Researcher: The target is acyl carrier protein from a Porticoccaceae bacterium: MDDSNQSAVEKTVREFIGKNPAVKSNHVEMDMSLKDLNIDSLEKLSIGMDLEDEYSIEFTDEEIEEFATVSDVVTAVETALTAKTEAQVASTPPQQSQHKTSGTNHSI

The starting binder is a nanobody, numbered sequentially along its chain: QVQLQESGGGLVQPGGSLRLSCAASGSVAGIRVMGWYRQPPGKQREWVATISNKGRIFYADSVKGRFAISRDNAKNTVYLQMNDLKPEDTAVYYCNAEEPYKSSWGQGTQVTVSS

Modelled complex:
Amino acid sequence: MDDSNQSAVEKTVREFIGKNPAVKSNHVEMDMSLKDLNIDSLEKLSIGMDLEDEYSIEFTDEEIEEFATVSDVVTAVETALTAKTEAQVASTPPQQSQHKTSGTNHSI
Amino acid sequence: QVQLQESGGGLVQPGGSLRLSCAASGSVAGIRVMGWYRQPPGKQREWVATISNKGRIFYADSVKGRFAISRDNAKNTVYLQMNDLKPEDTAVYYCNAEEPYKSSWGQGTQVTVSS
């Protein structure tokens, strides 16, 4: 982890896992197994709910149960954020208050 | 600030049943997840079952179909109905409650399954 090219989601997930009272490791790495971090199904649900609150997303029970590594959790958050952003764009018309000279109001 | 009180443990023959209770008191509004762990003699504590404040329920494979977790929100109490008990279910059973970044544990109740 010497290279600092991690996504903001990666850093947040690692921090939330590392703050969990059950975690015995002094560091949390993306390829680590949640079992090796002392995270059982109760802790997976607890961490999942913390992330749901932080990002205003929802995981299914199957997604939570299938978390096996730190990377799995990060992927689930990123996937849910992408889906949330796409749903919000689809239900919200493009902003009309921007300057006319700006082509940056990119609606699809 | 959350206190957990387990009850319902005891001695039972194989094939028998017990119902454990865990009553939560104190600052209970922040509890989102409650569950049961057990520590068999000479072994590490192991997870058994989980229930969330939204009714999400999970079981360890070793107890699926035999144990049922439930919650009485009015009493802030979680139950573990244990059926078809086996000698390997012998353990001290601990209740656990989790708030964001906080964990509370009960003192445990002994379950002994022996002929």

Modeller: All structures and outcomes here are computed rather than measured.

Researcher: Would the binder bind better or worse after F58M/Y101F?

Modeller: Better, by prediction. In CDR2, methionine keeps the phenylalanine's contacts with target L45 and E65 and trades D61 for I64, so a flexible chain may suit this partly hydrophobic patch. In CDR3, F101 still meets target F16 and K19 and adds D50. Neither substitution can be credited alone, and both enter the template, the best design so far.

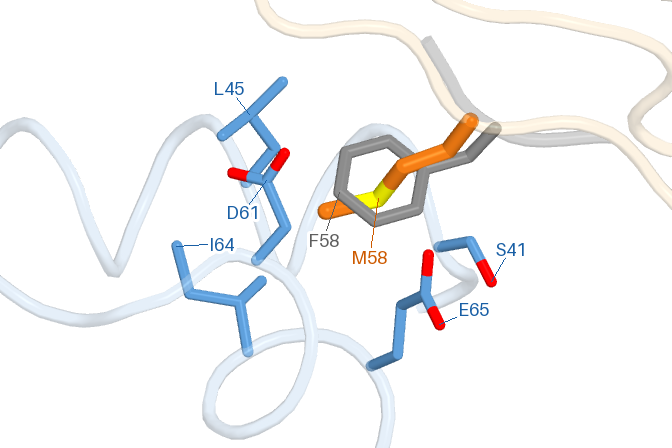
F58M near target L45, D61, I64 and E65, with the old side chain gray, the new one orange and target residues blue. Each close-up shows one of several predicted models, with close polar atoms joined by dashes; the description keeps to bonds found in a majority of the models.

Researcher: Does M58I/K102Y disrupt association with the target?

Modeller: Yes, severely, in the model. Isoleucine loses the methionine's contacts with target L45, I64 and E65 and meets only S41, perhaps because its branched chain lacks the reach. Binder position 102 merely grazes target P21 either way. The template stays.

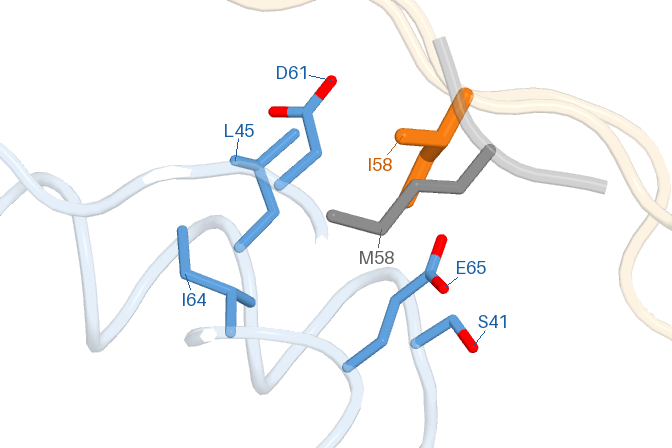
M58I beside target S41, L45, I64 and E65.

Researcher: Does E98H/P100K strengthen the binder's hold?

Modeller: Yes, stronger binding is predicted. In CDR3, histidine removes a negative charge near target E43, keeps the L42 contact and the hydrogen bond to S46, and adds packing against P21 and S46. Lysine reaches target F16, whereas proline only brushed D50. Charge relief and extra packing may both contribute, and both substitutions join the template.

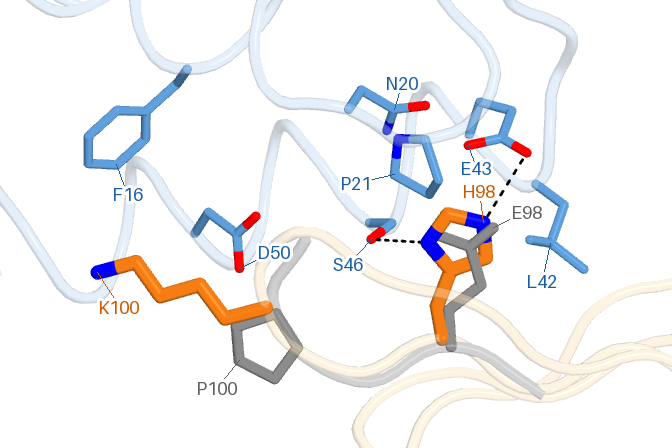
E98H/P100K with target F16, P21, L42, E43 and S46.

Researcher: Would one expect the K100D/F101H mutant to bind less well than the template?

Modeller: Yes, much weaker binding is expected. Both positions lose target F16, although H101 retains K19. The aspartate also sits near target D50, where like charges probably repel.

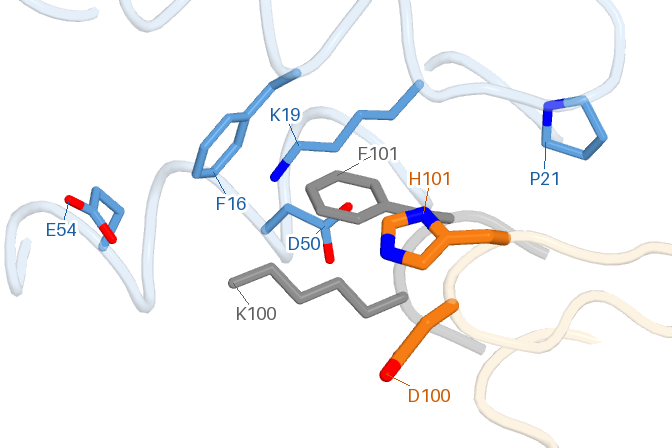
K100D/F101H with target F16, K19 and D50.

Researcher: Does R32F/G35F make the binder stick better?

Modeller: No, predicted binding is far worse. In CDR1, R32 forms salt bridges with target D50 and D53, lies against M49 and hydrogen-bonds to its backbone, while G35 hardly reaches target L42. The mutant cannot be placed reliably, so its contacts are unknown. Lost charge and added bulk are only possible causes.

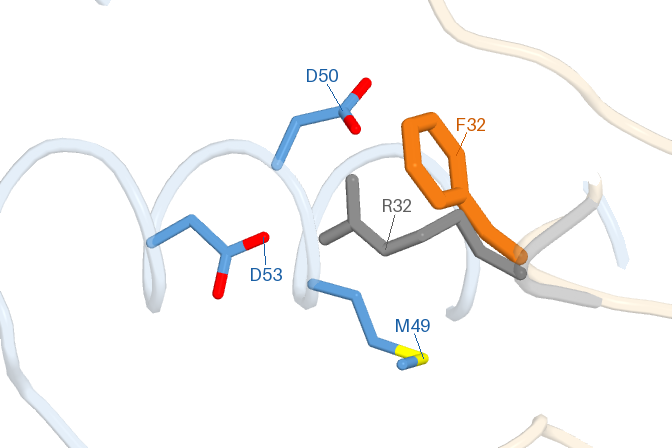
R32F laid onto the template's pose, near target M49, D50 and D53.

Researcher: Would binding be better or worse after R32K/I57F?

Modeller: Neither, it is predicted to be similar. Lysine loses the backbone hydrogen bond but retains the packing on target M49 and both salt bridges, suggesting that charge is what matters most here. Binder position 57 goes from skimming target D61 to having no stable contact. The template is unchanged.

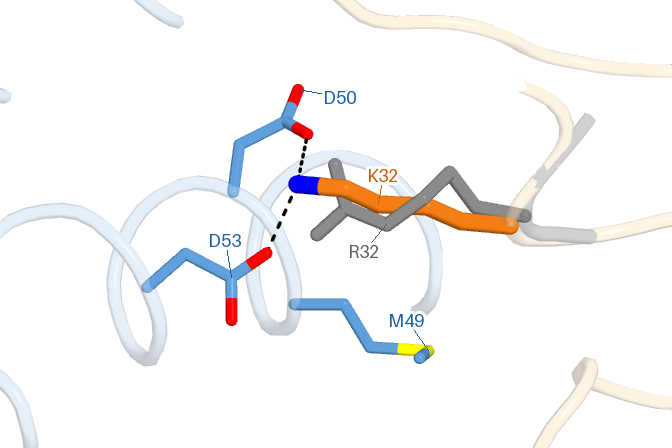
R32K beside target M49, D50 and D53.

Researcher: Does H98M/F101G disrupt the association?

Modeller: Yes, the modelled association is weaker. Methionine still lies against target L42 and S46, but loses P21 and the hydrogen bond to S46. Glycine removes the ring that rested on target F16 and K19, and binder K100 loses F16 too. Either substitution could be responsible.

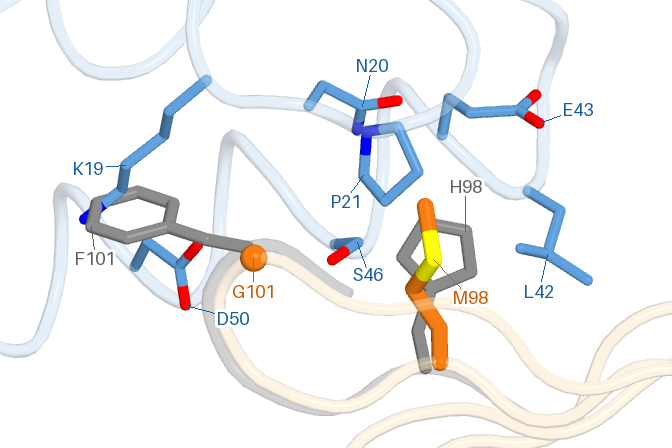
H98M/F101G with target K19, P21, L42 and S46.

Researcher: Does R32A/F101N strengthen the hold on the target?

Modeller: No, computed binding gets much weaker. Alanine cannot pair with target D50 and D53 and scarcely reaches M49. The small, polar asparagine gives up target F16 and only brushes K19 and P21, so CDR1 and CDR3 each seem to lose an anchor.

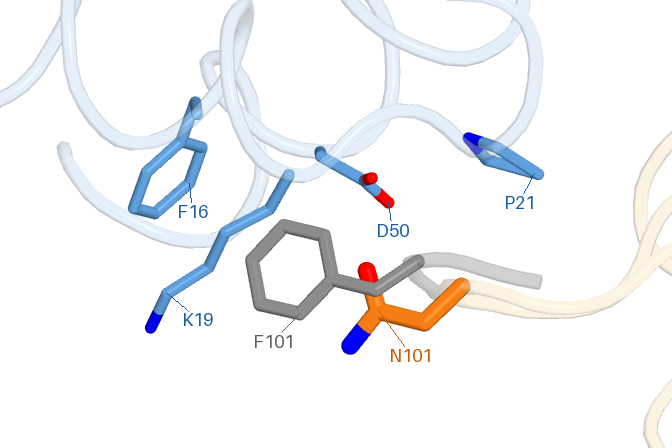
F101N near target F16, K19 and P21.

Researcher: Would one anticipate weaker binding from R32Y/F101G than from the template?

Modeller: Yes, far weaker binding is anticipated. Tyrosine lies against target M49 and D50 but forms no salt bridges, and glycine again gives up F16. Binder K54 gains a contact with target M49, apparently too little to compensate.

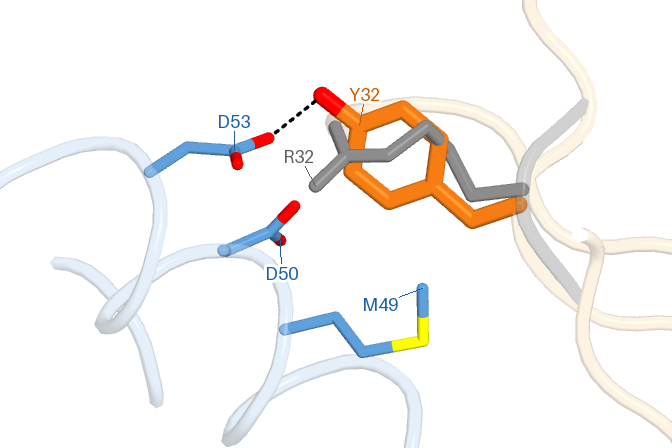
R32Y beside target M49, D50 and D53.

Researcher: Does N53Y/S103K help the binder stick?

Modeller: No, it is predicted to make binding worse. Both original residues touch the target only lightly. In CDR2, Y53 now rests on target M49, and in CDR3, K103 meets target P21 and forms a salt bridge with E43. These look like gains, so the contacts do not explain the result.

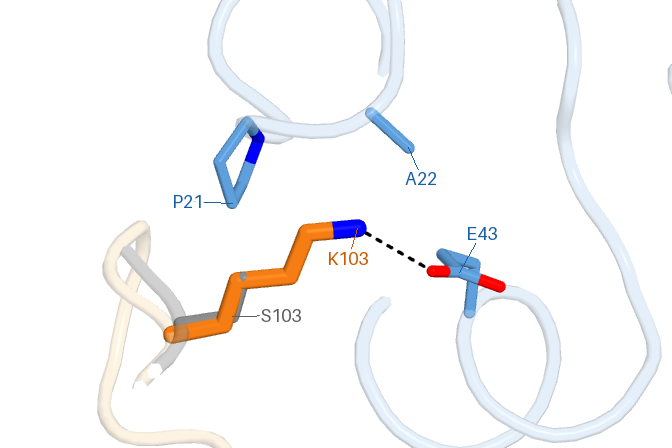
S103K near target P21, A22 and E43.

Researcher: Would the binder do better or worse with N53L/F101L?

Modeller: Much worse, according to the prediction. L53 loses the asparagine's faint contact with target M49. L101 keeps target F16 but loses K19, and binder V33, M58 and K100 each shed a contact. Leucine may be a poor substitute for a flat ring, though its effect is not isolated.

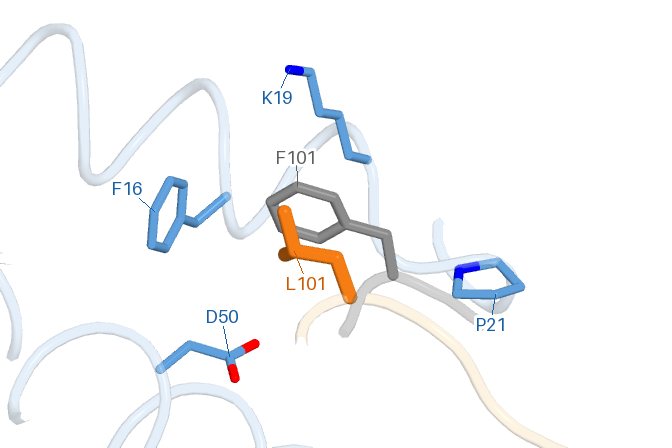
F101L near target F16, K19 and P21.

Researcher: Does R32S/R56K disrupt binding?

Modeller: Yes, it is predicted to weaken it. Serine gives up the salt bridges to target D50 and D53. In CDR2, lysine preserves the arginine's bridges to target E52 and D61, its L45 contact and its hydrogen bond to the F59 backbone. That points toward position 32, although binder M58 also loses target D61 and I64.

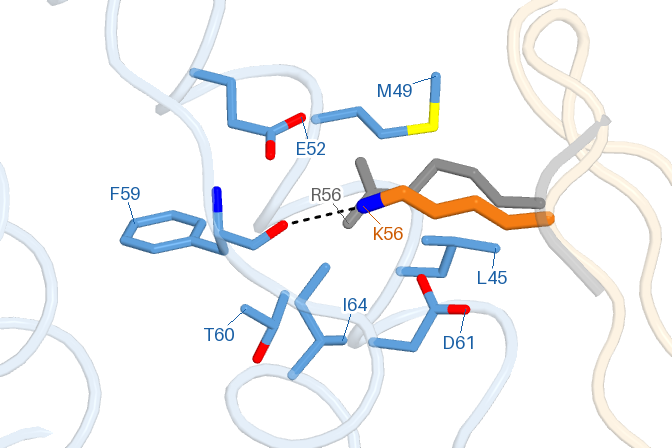
R56K with target L45, E52, F59 and D61.

Researcher: Does R56K/K102P tighten the binder's hold?

Modeller: No, modelled binding gets far weaker. This time K56 bridges only to target E52, though it still touches D61. Proline loses the lysine's slight contact with target P21 and may distort CDR3, where H98 also loses that residue. Binder M58 loses target L45 and D61, so the cost could lie in either loop.

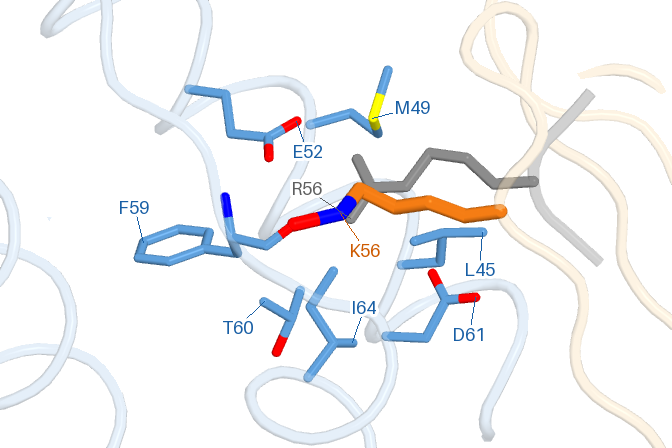
R56K with target E52, F59, D61 and I64.

Researcher: Would one expect M58I/F101Y to bind less well than the template?

Modeller: Yes, much weaker binding is expected. Isoleucine again meets only target S41, giving up L45, D61, I64 and E65, while tyrosine keeps the ring contacts with F16 and K19. Both mutants containing I58 fare badly, which makes it the likelier cause.

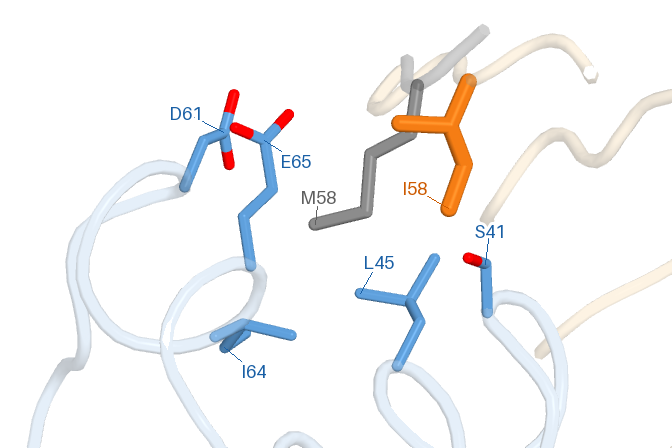
M58I beside target S41, L45, D61, I64 and E65.

Researcher: Does R32Y/K100Y make the binder stick better?

Modeller: No, predicted binding is far worse. Y32 hydrogen-bonds to target S46 and D50 and still touches M49, but these neutral interactions probably cannot replace two salt bridges. Y100 loses the lysine's contact with target F16 and finds no lasting partner.

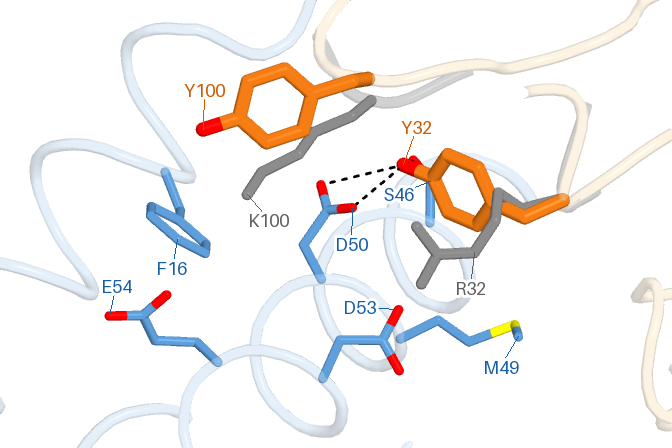
R32Y/K100Y with target F16, S46, M49, D50 and D53.

Researcher: Would binding be better or worse after R56M/M58N?

Modeller: Worse, in the model. M56 touches target L45 and D61 but lacks the arginine's salt bridges and backbone hydrogen bond. N58 exchanges the methionine's broad packing for a hydrogen bond to target E65. This surface seems to prefer charge at binder position 56 and a nonpolar chain at 58.

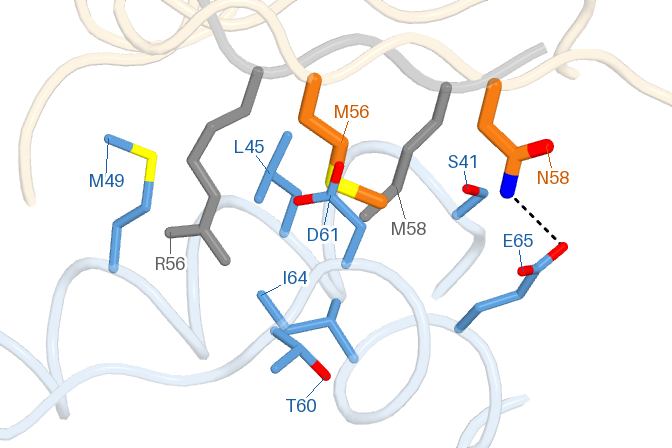
R56M/M58N with target L45, D61, I64 and E65.

Researcher: Does S52K/R56D disrupt association with the target?

Modeller: Yes, a large disruption is predicted. In CDR2, K52 keeps the serine's contact with target M49 and adds L45 and a salt bridge to D61. However, D56 loses the arginine's links to target E52 and F59 and puts a negative charge against D61, which probably outweighs that gain.

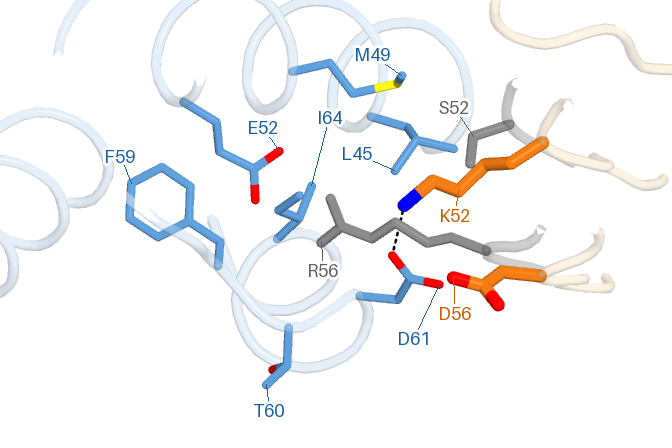
S52K/R56D with target L45, M49, E52, F59 and D61.

Researcher: Which design is best overall?

Modeller: The template carrying F58M/E98H/P100K/Y101F, which has a confidently modelled interface and is predicted to bind far better than the starting nanobody: QVQLQESGGGLVQPGGSLRLSCAASGSVAGIRVMGWYRQPPGKQREWVATISNKGRIMYADSVKGRFAISRDNAKNTVYLQMNDLKPEDTAVYYCNAHEKFKSSWGQGTQVTVSS

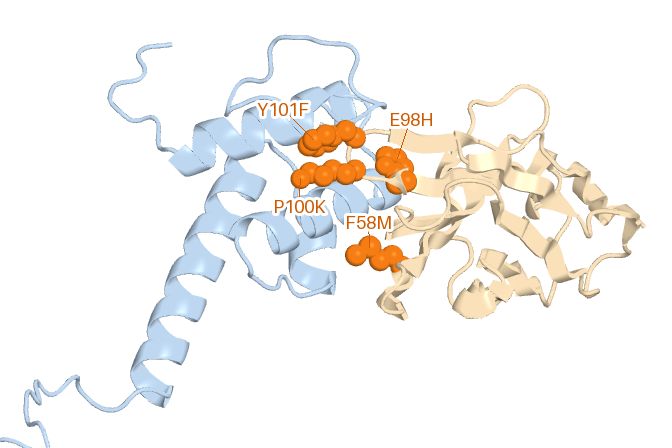
The whole final complex, with the target pale blue, the binder pale orange and the side chains that differ from the start as orange spheres.

Researcher: What does this target want from a binder?

Modeller: The predictions favor positive charges facing its acidic helices: arginine or lysine at binder position 32 for target D50 and D53, and arginine at 56 for target E52 and D61. They favor methionine at 58 against target L45 and I64, histidine at 98 hydrogen-bonding to target S46, and lysine at 100 with phenylalanine at 101 against target F16. Binder V33, Y37, W47 and T50 cover the target stretch from D40 to S46, though none of them is varied.

Because the substitutions come in pairs, each preference is an inference. The predictions argue against acidic residues at binder positions 56, 98 and 100, neutral ones at 32, isoleucine or asparagine at 58, and smaller side chains at 101. Added contacts elsewhere do not reliably improve predicted binding.